The binder, a nanobody, covers a helical stretch of the target and the strand beside it. The target is a stress responsive A/B barrel domain from Betaproteobacteria. All structures and outcomes here come from computation, not from experiment.

Target sequence: MKIRHLVLLRFKQDTPASEQARCMRDFAKLADLIEGIVDFEHGANSSPEGLDKGYTHAAIVTFAGPAFRDAYLDHATHLAFVARLKPWLDEVLVFDYGI

Starting nanobody: QVQLVESGGGLVQAGDSLRLSCAASGRTFSLYFTGWFRQALGKEREFVAVISLKSGFTYYTDSVKGRFTISRDNAKNTVYLQMNSLKPEDTAVYYCARARSMWDILLGKGDGYIYWGQGTQVTVSS

In silico complex, binder last:
């Protein structure tokens, strides 16, 4: 069973656009560096309804199975990425589901 | 339920070392991330360091890098903070915390996602 790992990111208001772009590129690179990621996509928020709660970006990481998602969560490359985002990030929301 | 008990605080002089301990008990299953935070009088609680109990990955706030070391003893369900070259600016109540995710530790979210200890006082005199 594949896992969709949905991550909503809210960058701090004063985060330079170049840093936001770098953070999203670093996120995408995880798919090349960590075993078991079968797809990755991301984008900036363009929702017009006023229901986004200030989230600026989303990413979906698709894992080949739950074991790969579980290993990813404590993988050193992923944790280093999380630490690099801390100065720029205001909030994160994570939601996982099976397909 | 989860209990976290900090110990090892005290009064020391600038340049001294202290080692803090955070002993965990109860239902700590899946709480693989342990962090240290500190709160100086009149200031907000701030992140100090985090360790993954599973992989051993560590991360530190800039002001303590090279002086503080977080470590673990999984057999004793205990995490340590070795604090070397202490400065008066390190004076604070130090709290340990446990969570399921590094996001919870680094962003300092509310009690629903983080279990907190009661704190131990560290005072560094000049």
């Amino acid at each position: 069973m594949k896992i969709r790992h949905l991550v909503l990111l809210r960058f701090k208001q004063d985060t330079p656009a170049s840093e936001q772009a770098r953070c999203m590129r670093d996120f995408a690179k995880l798919a090349d560096l960590i075993e078991g990621i079968v797809d990755f996509e991301h984008g900036a928020n363009s929702s017009p309804e006023g229901l986004d709660k200030g989230y600026t970006h989303a990413a979906i990481v698709t894992f080949a199975g739950p074991a790969f998602r579980d290993a990813y969560l404590d993988h050193a490359t992923h944790l280093a990425f999380v630490a690099r985002l801390k100065p720029w990030l205001d909030e994160v929301l994570v939601f996982d589901y099976g397909i | 339920q989860v209990q976290l008990v900090e110990s090892g605080g005290g009064l020391v002089q600038a340049g001294d070392s202290l080692r803090l301990s955070c002993a965990a008990s109860g239902r700590t299953f899946s709480l693989y991330f342990t962090g240290w935070f500190r709160q100086a009088l009149g200031k907000e609680r701030e992140f100090v360091a985090v360790i993954s109990l599973k992989s051993g990955f560590t991360y530190y706030t800039d002001s303590v890098k090279g002086r503080f070391t977080i470590s673990r003893d999984n057999a004793k369900n205990t995490v340590y903070l070795q604090m070397n070259s202490l400065k008066p600016e390190d004076t604070a109540v130090y709290y340990c915390a446990r969570a399921r995710s590094m996001w919870d530790i680094l962003l300092g979210k509310g009690d629903g996602y983080i279990y907190w200890g009661q704190g131990t006082q560290v005072t560094v005199s000049s």

Numbering is sequential along each chain, not by an antibody scheme. Each trial modifies the parent sequence, the best design so far.

## Trial 1

What does F57Y+Y59A do in CDR2?

Predicted binding is reduced. Tyr57 keeps the phenylalanine's contacts with target Ala76 and Leu79 and hydrogen-bonds to the Ala80 backbone, but Ala59 no longer reaches target Ala83. That lost packing may be the cost, though neither replacement is tested alone.

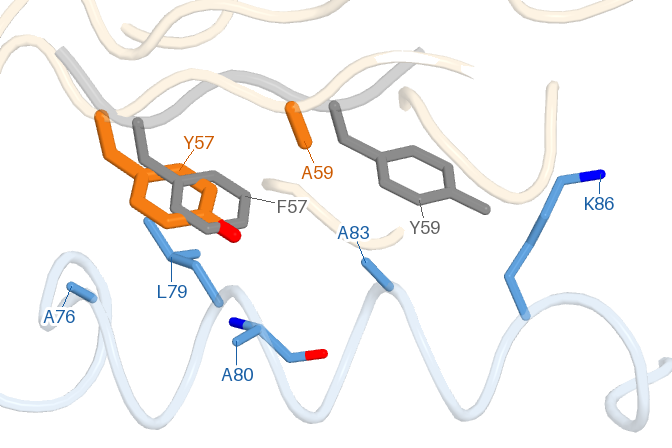
F57Y+Y59A near target Ala76, Leu79, Ala80 and Ala83, with old side chains gray, new ones orange and target residues blue. These views use one predicted model apiece and draw its polar contacts as dashes; the discussion ignores those that don't recur across predictions.

## Trial 2

Can leucine stand in for the ring, as F57L?

The predicted effect is negative. Leu57 touches target His75 and Ala76, giving up Leu79 and Ala80, and neighboring contacts shift. A broad ring probably covers this helix better than a branched chain.

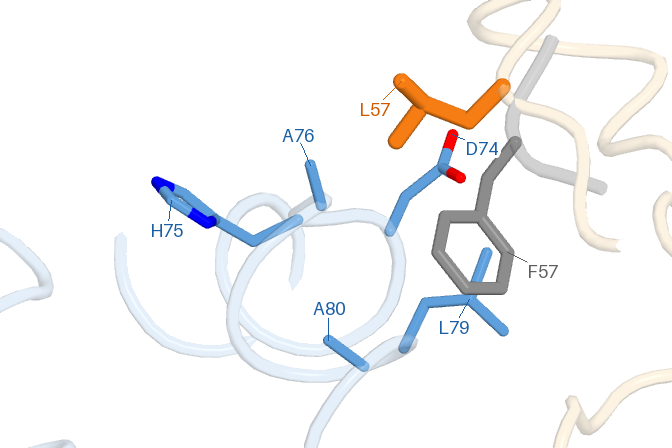
F57L beside target His75, Ala76, Leu79 and Ala80.

## Trial 3

How do two amides, F57N+L106Q, fare?

The variant is much less likely to bind, by the model. Asn57 hydrogen-bonds to the target's Asp74 backbone but leaves Leu79 and Ala80. Gln106 keeps the backbone hydrogen bond to target Lys86 without packing against that residue. Polar groups seem a poor exchange for nonpolar contact here.

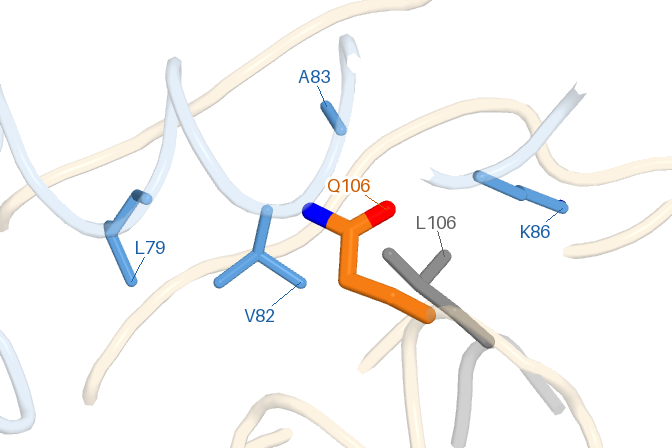
L106Q beside target Val82, Ala83 and Lys86.

## Trial 4

What about Y32K in CDR1?

Predicted binding is improved, and Y32K enters the parent sequence. Neither residue contacts the target steadily, so contacts do not explain the gain. Longer-range attraction to the acidic target residue Asp74 is one possibility.

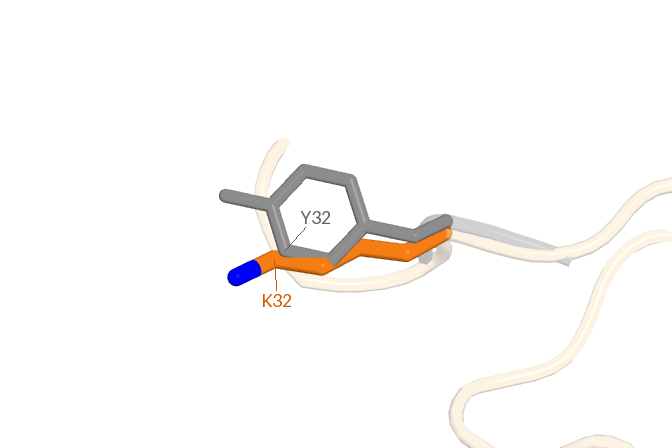
Y32K, with no target residue near enough to draw.

## Trial 5

What happens with L106Q+L107M in CDR3?

Predicted binding is sharply reduced, and the nanobody cannot be placed reliably. In the parent sequence, Leu106 lies against target Val82, Ala83 and Lys86, and Leu107 against target Leu89, Glu91 and Val92. Glutamine at 106 is again a suspect, but again has a partner.

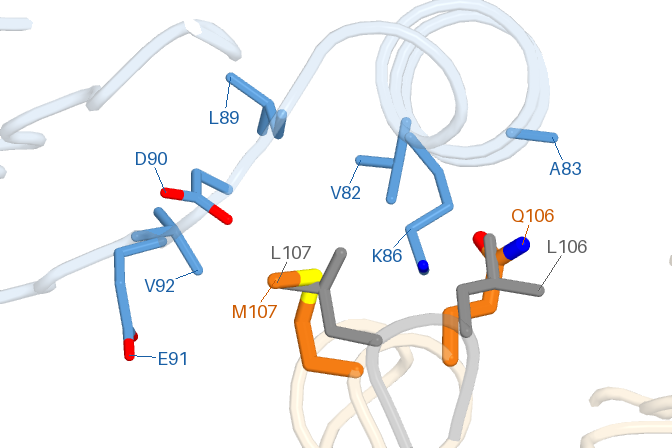
L106Q+L107M near target Val82, Lys86, Leu89 and Val92.

## Trial 6

Does L106F+K109Q make a difference?

Predicted binding is essentially unchanged, and the parent sequence stays. Phe106 packs where leucine does, without the backbone hydrogen bond. Gln109 turns a salt bridge with target Glu91 into a hydrogen bond. Keeping position 106 hydrophobic may be what makes this tolerable.

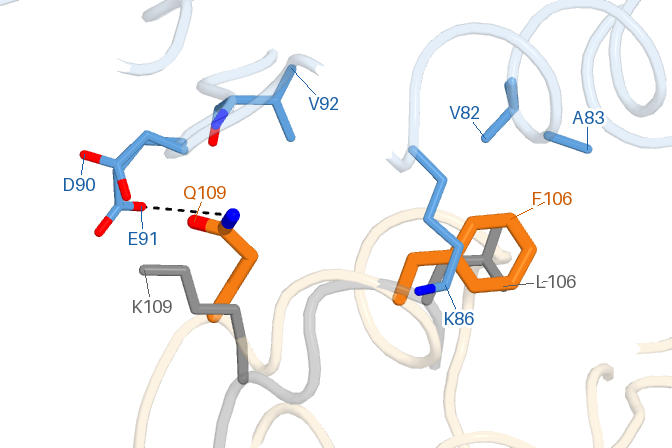
L106F+K109Q near target Val82, Ala83, Lys86 and Glu91.

## Trial 7

What comes of S55N+W103Y?

The predicted effect is positive, and both replacements are kept. Tyr103 occupies the tryptophan's hydrophobic patch, formed by target Val82, Leu85, Leu89 and Val92. Position 55 now directs its hydrogen bond to the backbone of target Asp74.

Elsewhere, binder Lys32 gains a salt bridge with target Asp74, and binder Lys109 a salt bridge and backbone hydrogen bond with target Asp90. These may outweigh the lost contacts of binder Ser52 with Asp74 and binder Leu107 with Val92. Neither replacement can be credited alone.

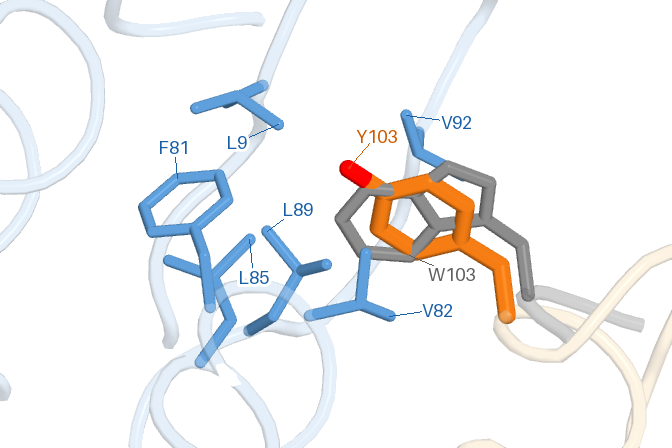
W103Y among target Val82, Leu85, Leu89 and Val92.

## Trial 8

How does K54S+M102I compare?

By the model, it is less likely to bind. Ser54 only grazes target Asp74, where lysine forms a salt bridge. Ile102 keeps methionine's contacts with target Leu79 and Val82 but loses Ala83. Either loss could contribute.

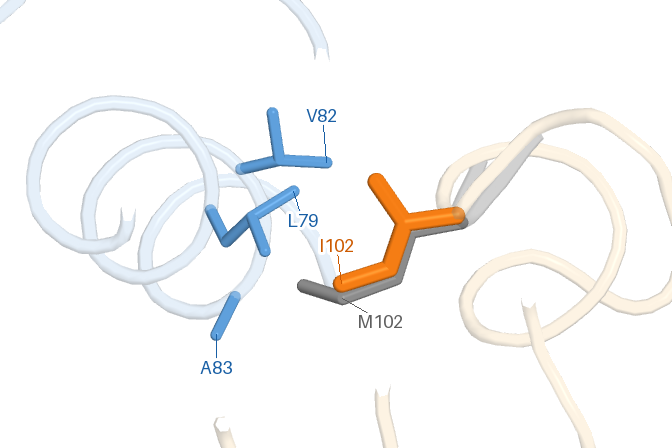
M102I beside target Leu79, Val82 and Ala83.

## Trial 9

Does an added acid, G112D, matter?

The predicted effect is neutral, and the replacement is not kept. Neither glycine nor aspartate has a lasting contact with the target, which probably explains the tolerance.

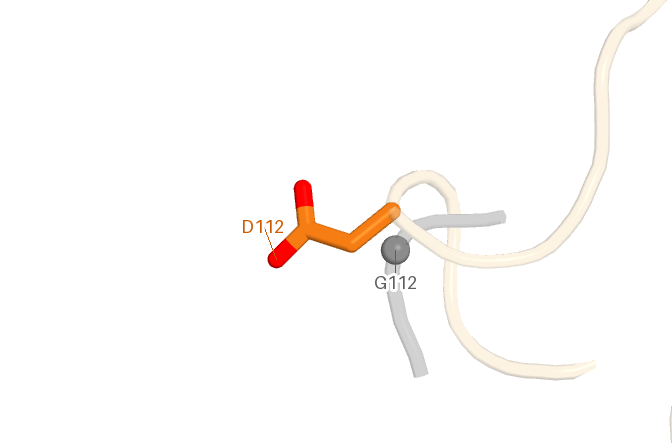
G112D, with no target residue close enough to show.

## Trial 10

What if two rings become polar chains, in F57R+Y103Q?

The predicted effect is strongly negative, with no dependable bound arrangement. The pair removes Phe57 from target Ala76, Leu79 and Ala80, and Tyr103 from its hydrophobic patch. Arginine and glutamine are costly to strip of water, and these nonpolar surfaces presumably offer little in return.

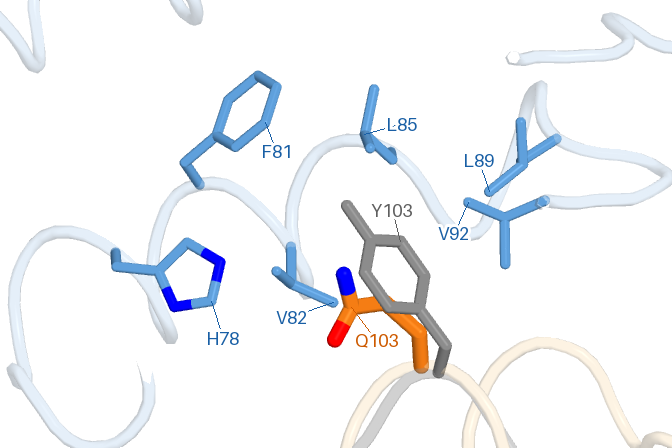
Y103Q laid onto the parent sequence's pose, near target Val82, Leu85, Leu89 and Val92.

## Trial 11

What follows from trimming CDR2 with S52A+K54S?

Predicted binding is about the same, so the parent sequence stands. Position 52 only brushes target Leu79 either way. Ser54 hydrogen-bonds to target Asp74, perhaps offsetting the lost salt bridges from binder positions 54 and 32.

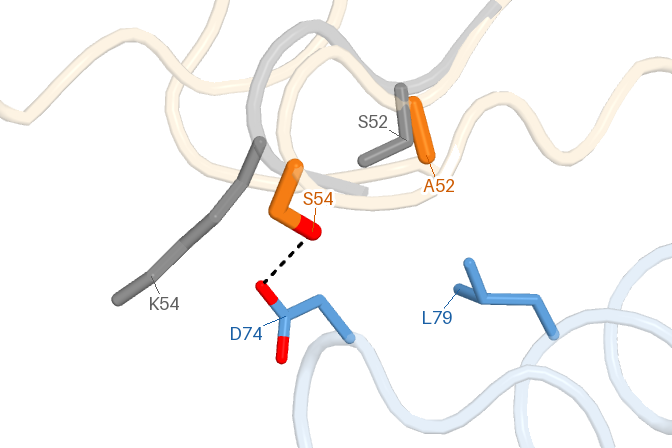
S52A+K54S near target Asp74 and Leu79.

## Trial 12

And K54S+Y113L?

The model finds it about as likely to bind, and it is not adopted. Ser54 still touches target Asp74, without a salt bridge, while position 113 has no steady contact before or after. The salt bridge from 54 appears dispensable here.

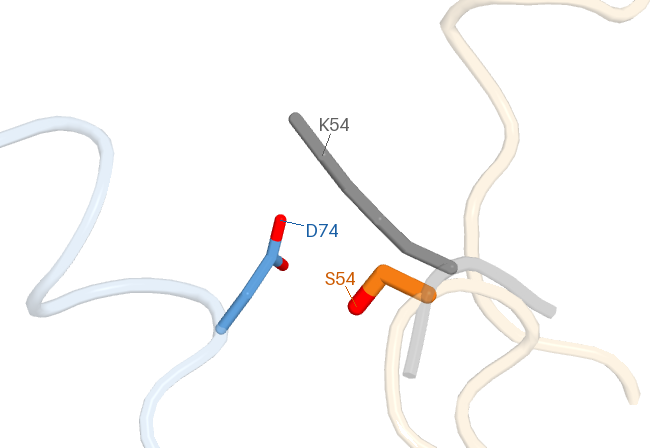
K54S beside target Asp74.

## Trial 13

What does M102I+D104L do in CDR3?

Predicted binding is improved, and both join the parent sequence. Ile102 again holds target Leu79 and Val82 and loses Ala83, while neither residue at 104 steadily touches the target, so contacts leave the gain unexplained. Since M102I also appears in the unfavorable trial 8, its partner seems to matter. Removing the aspartate might alter the loop's shape or ease charge repulsion.

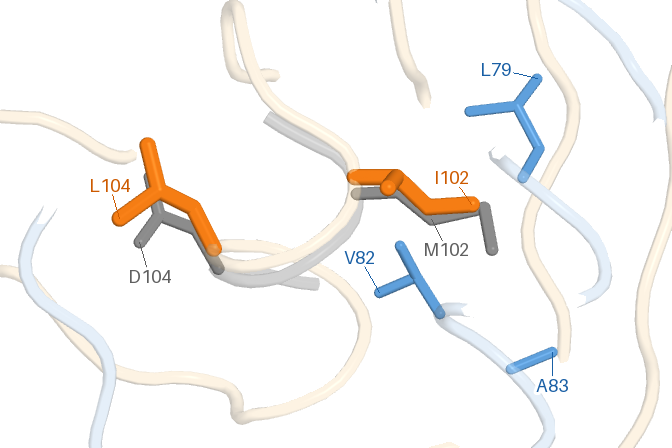
M102I+D104L near target Leu79, Val82 and Ala83.

## Trial 14

How are two arginines, K32R+I102R, received?

Binding becomes far less likely, by the model, which settles on no clear placement. Arg32 could in principle preserve lysine's salt bridge with target Asp74. The likelier problem is Arg102, which brings a charge to where isoleucine meets target Leu79 and Val82.

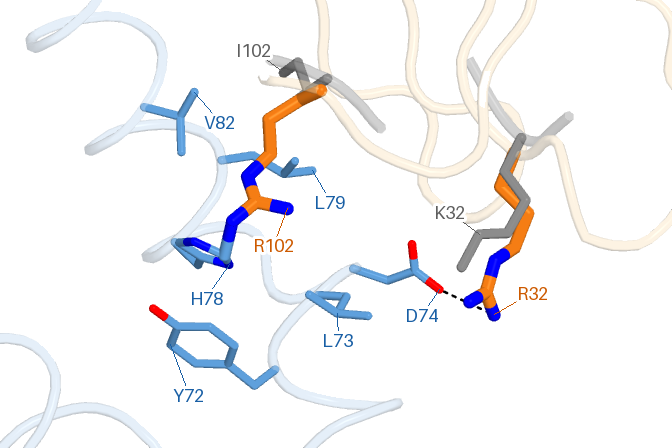
K32R+I102R near target Asp74, Leu79 and Val82.

## Trial 15

What does a ring do at position 54, with K54Y?

Predicted binding is reduced. Tyr54 rests against target Asp74 but cannot form lysine's salt bridge. Because serine is tolerated in two pairings, the ring's bulk may matter as well as the missing charge.

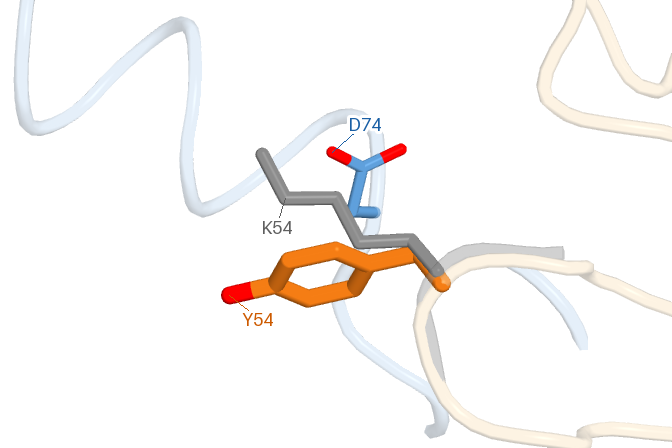
K54Y beside target Asp74.

## Trial 16

What is the effect of N55H+K109E?

Predicted binding is greatly reduced. Glu109 loses lysine's salt bridges with target Asp90 and Glu91 and sits near Glu91, which probably repels it. His55 touches target Asp74 without asparagine's hydrogen bond, and binder Leu106 loses target Ala83, so the charge reversal may not act alone.

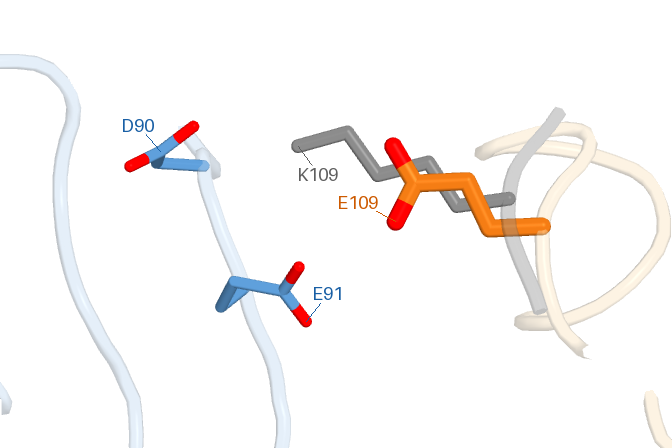
K109E facing target Asp90 and Glu91.

## Trial 17

Can smaller side chains serve, as in F57S+Y103I?

The predicted effect is strongly negative, and the complex has no trustworthy geometry. The rings over target Leu79 and the Val82 patch are both gone. Isoleucine is still hydrophobic, so shape may matter at 103, although Ser57 alone could be responsible.

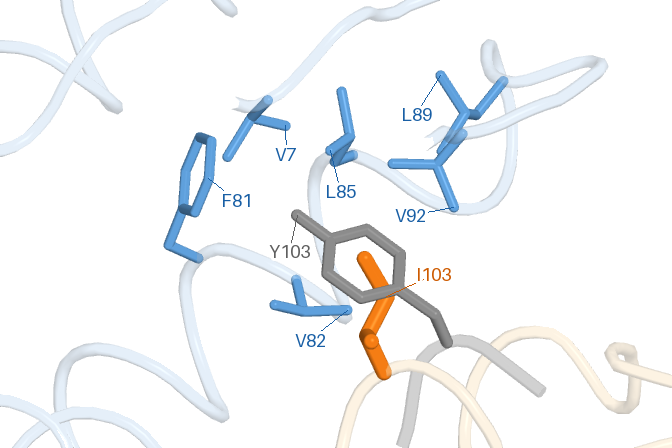
Y103I near target Val82, Leu85, Leu89 and Val92.

## The resulting design

The best design overall comes from trial 13 and carries Y32K+S55N+M102I+W103Y+D104L. Its predicted binding is greatly improved over the start, and its interface is modelled with confidence.

Final nanobody: QVQLVESGGGLVQAGDSLRLSCAASGRTFSLKFTGWFRQALGKEREFVAVISLKNGFTYYTDSVKGRFTISRDNAKNTVYLQMNSLKPEDTAVYYCARARSIYLILLGKGDGYIYWGQGTQVTVSS

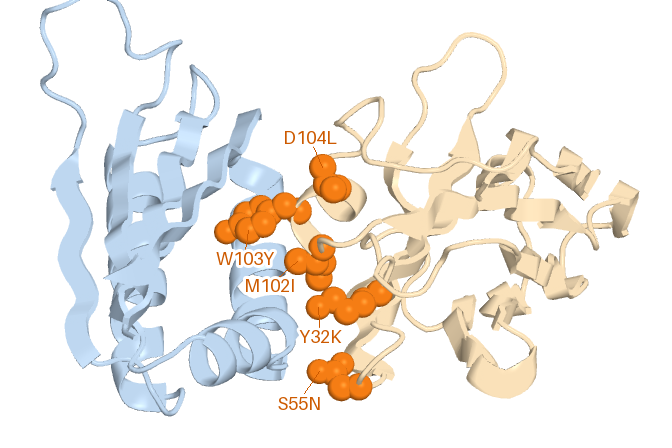
The final complex, with the target pale blue, the binder pale orange and side chains that differ from the start as orange spheres.

## What does this target want from a binder?

The predictions favor a hydrophobic center. On the binder, that means phenylalanine at 57, an aromatic residue such as tyrosine at 103, and nonpolar side chains at 102, 106 and 107, supported by Phe33, Phe47 and Tyr59. Together they cover the target surface from Ala76 to Val92.

At the acidic edges, they favor positive charges or hydrogen-bond donors: binder Lys32, Lys54 and Asn55 around target Asp74, and binder Lys109 at target Asp90 and Glu91. Serine at 54 and glutamine at 109 are tolerated in some pairings.

They disfavor leucine at 57 and tyrosine at 54. On the evidence of paired replacements, they also disfavor polar or charged chains in the hydrophobic center, loss of the rings at 59 and 103, and an acid at 109.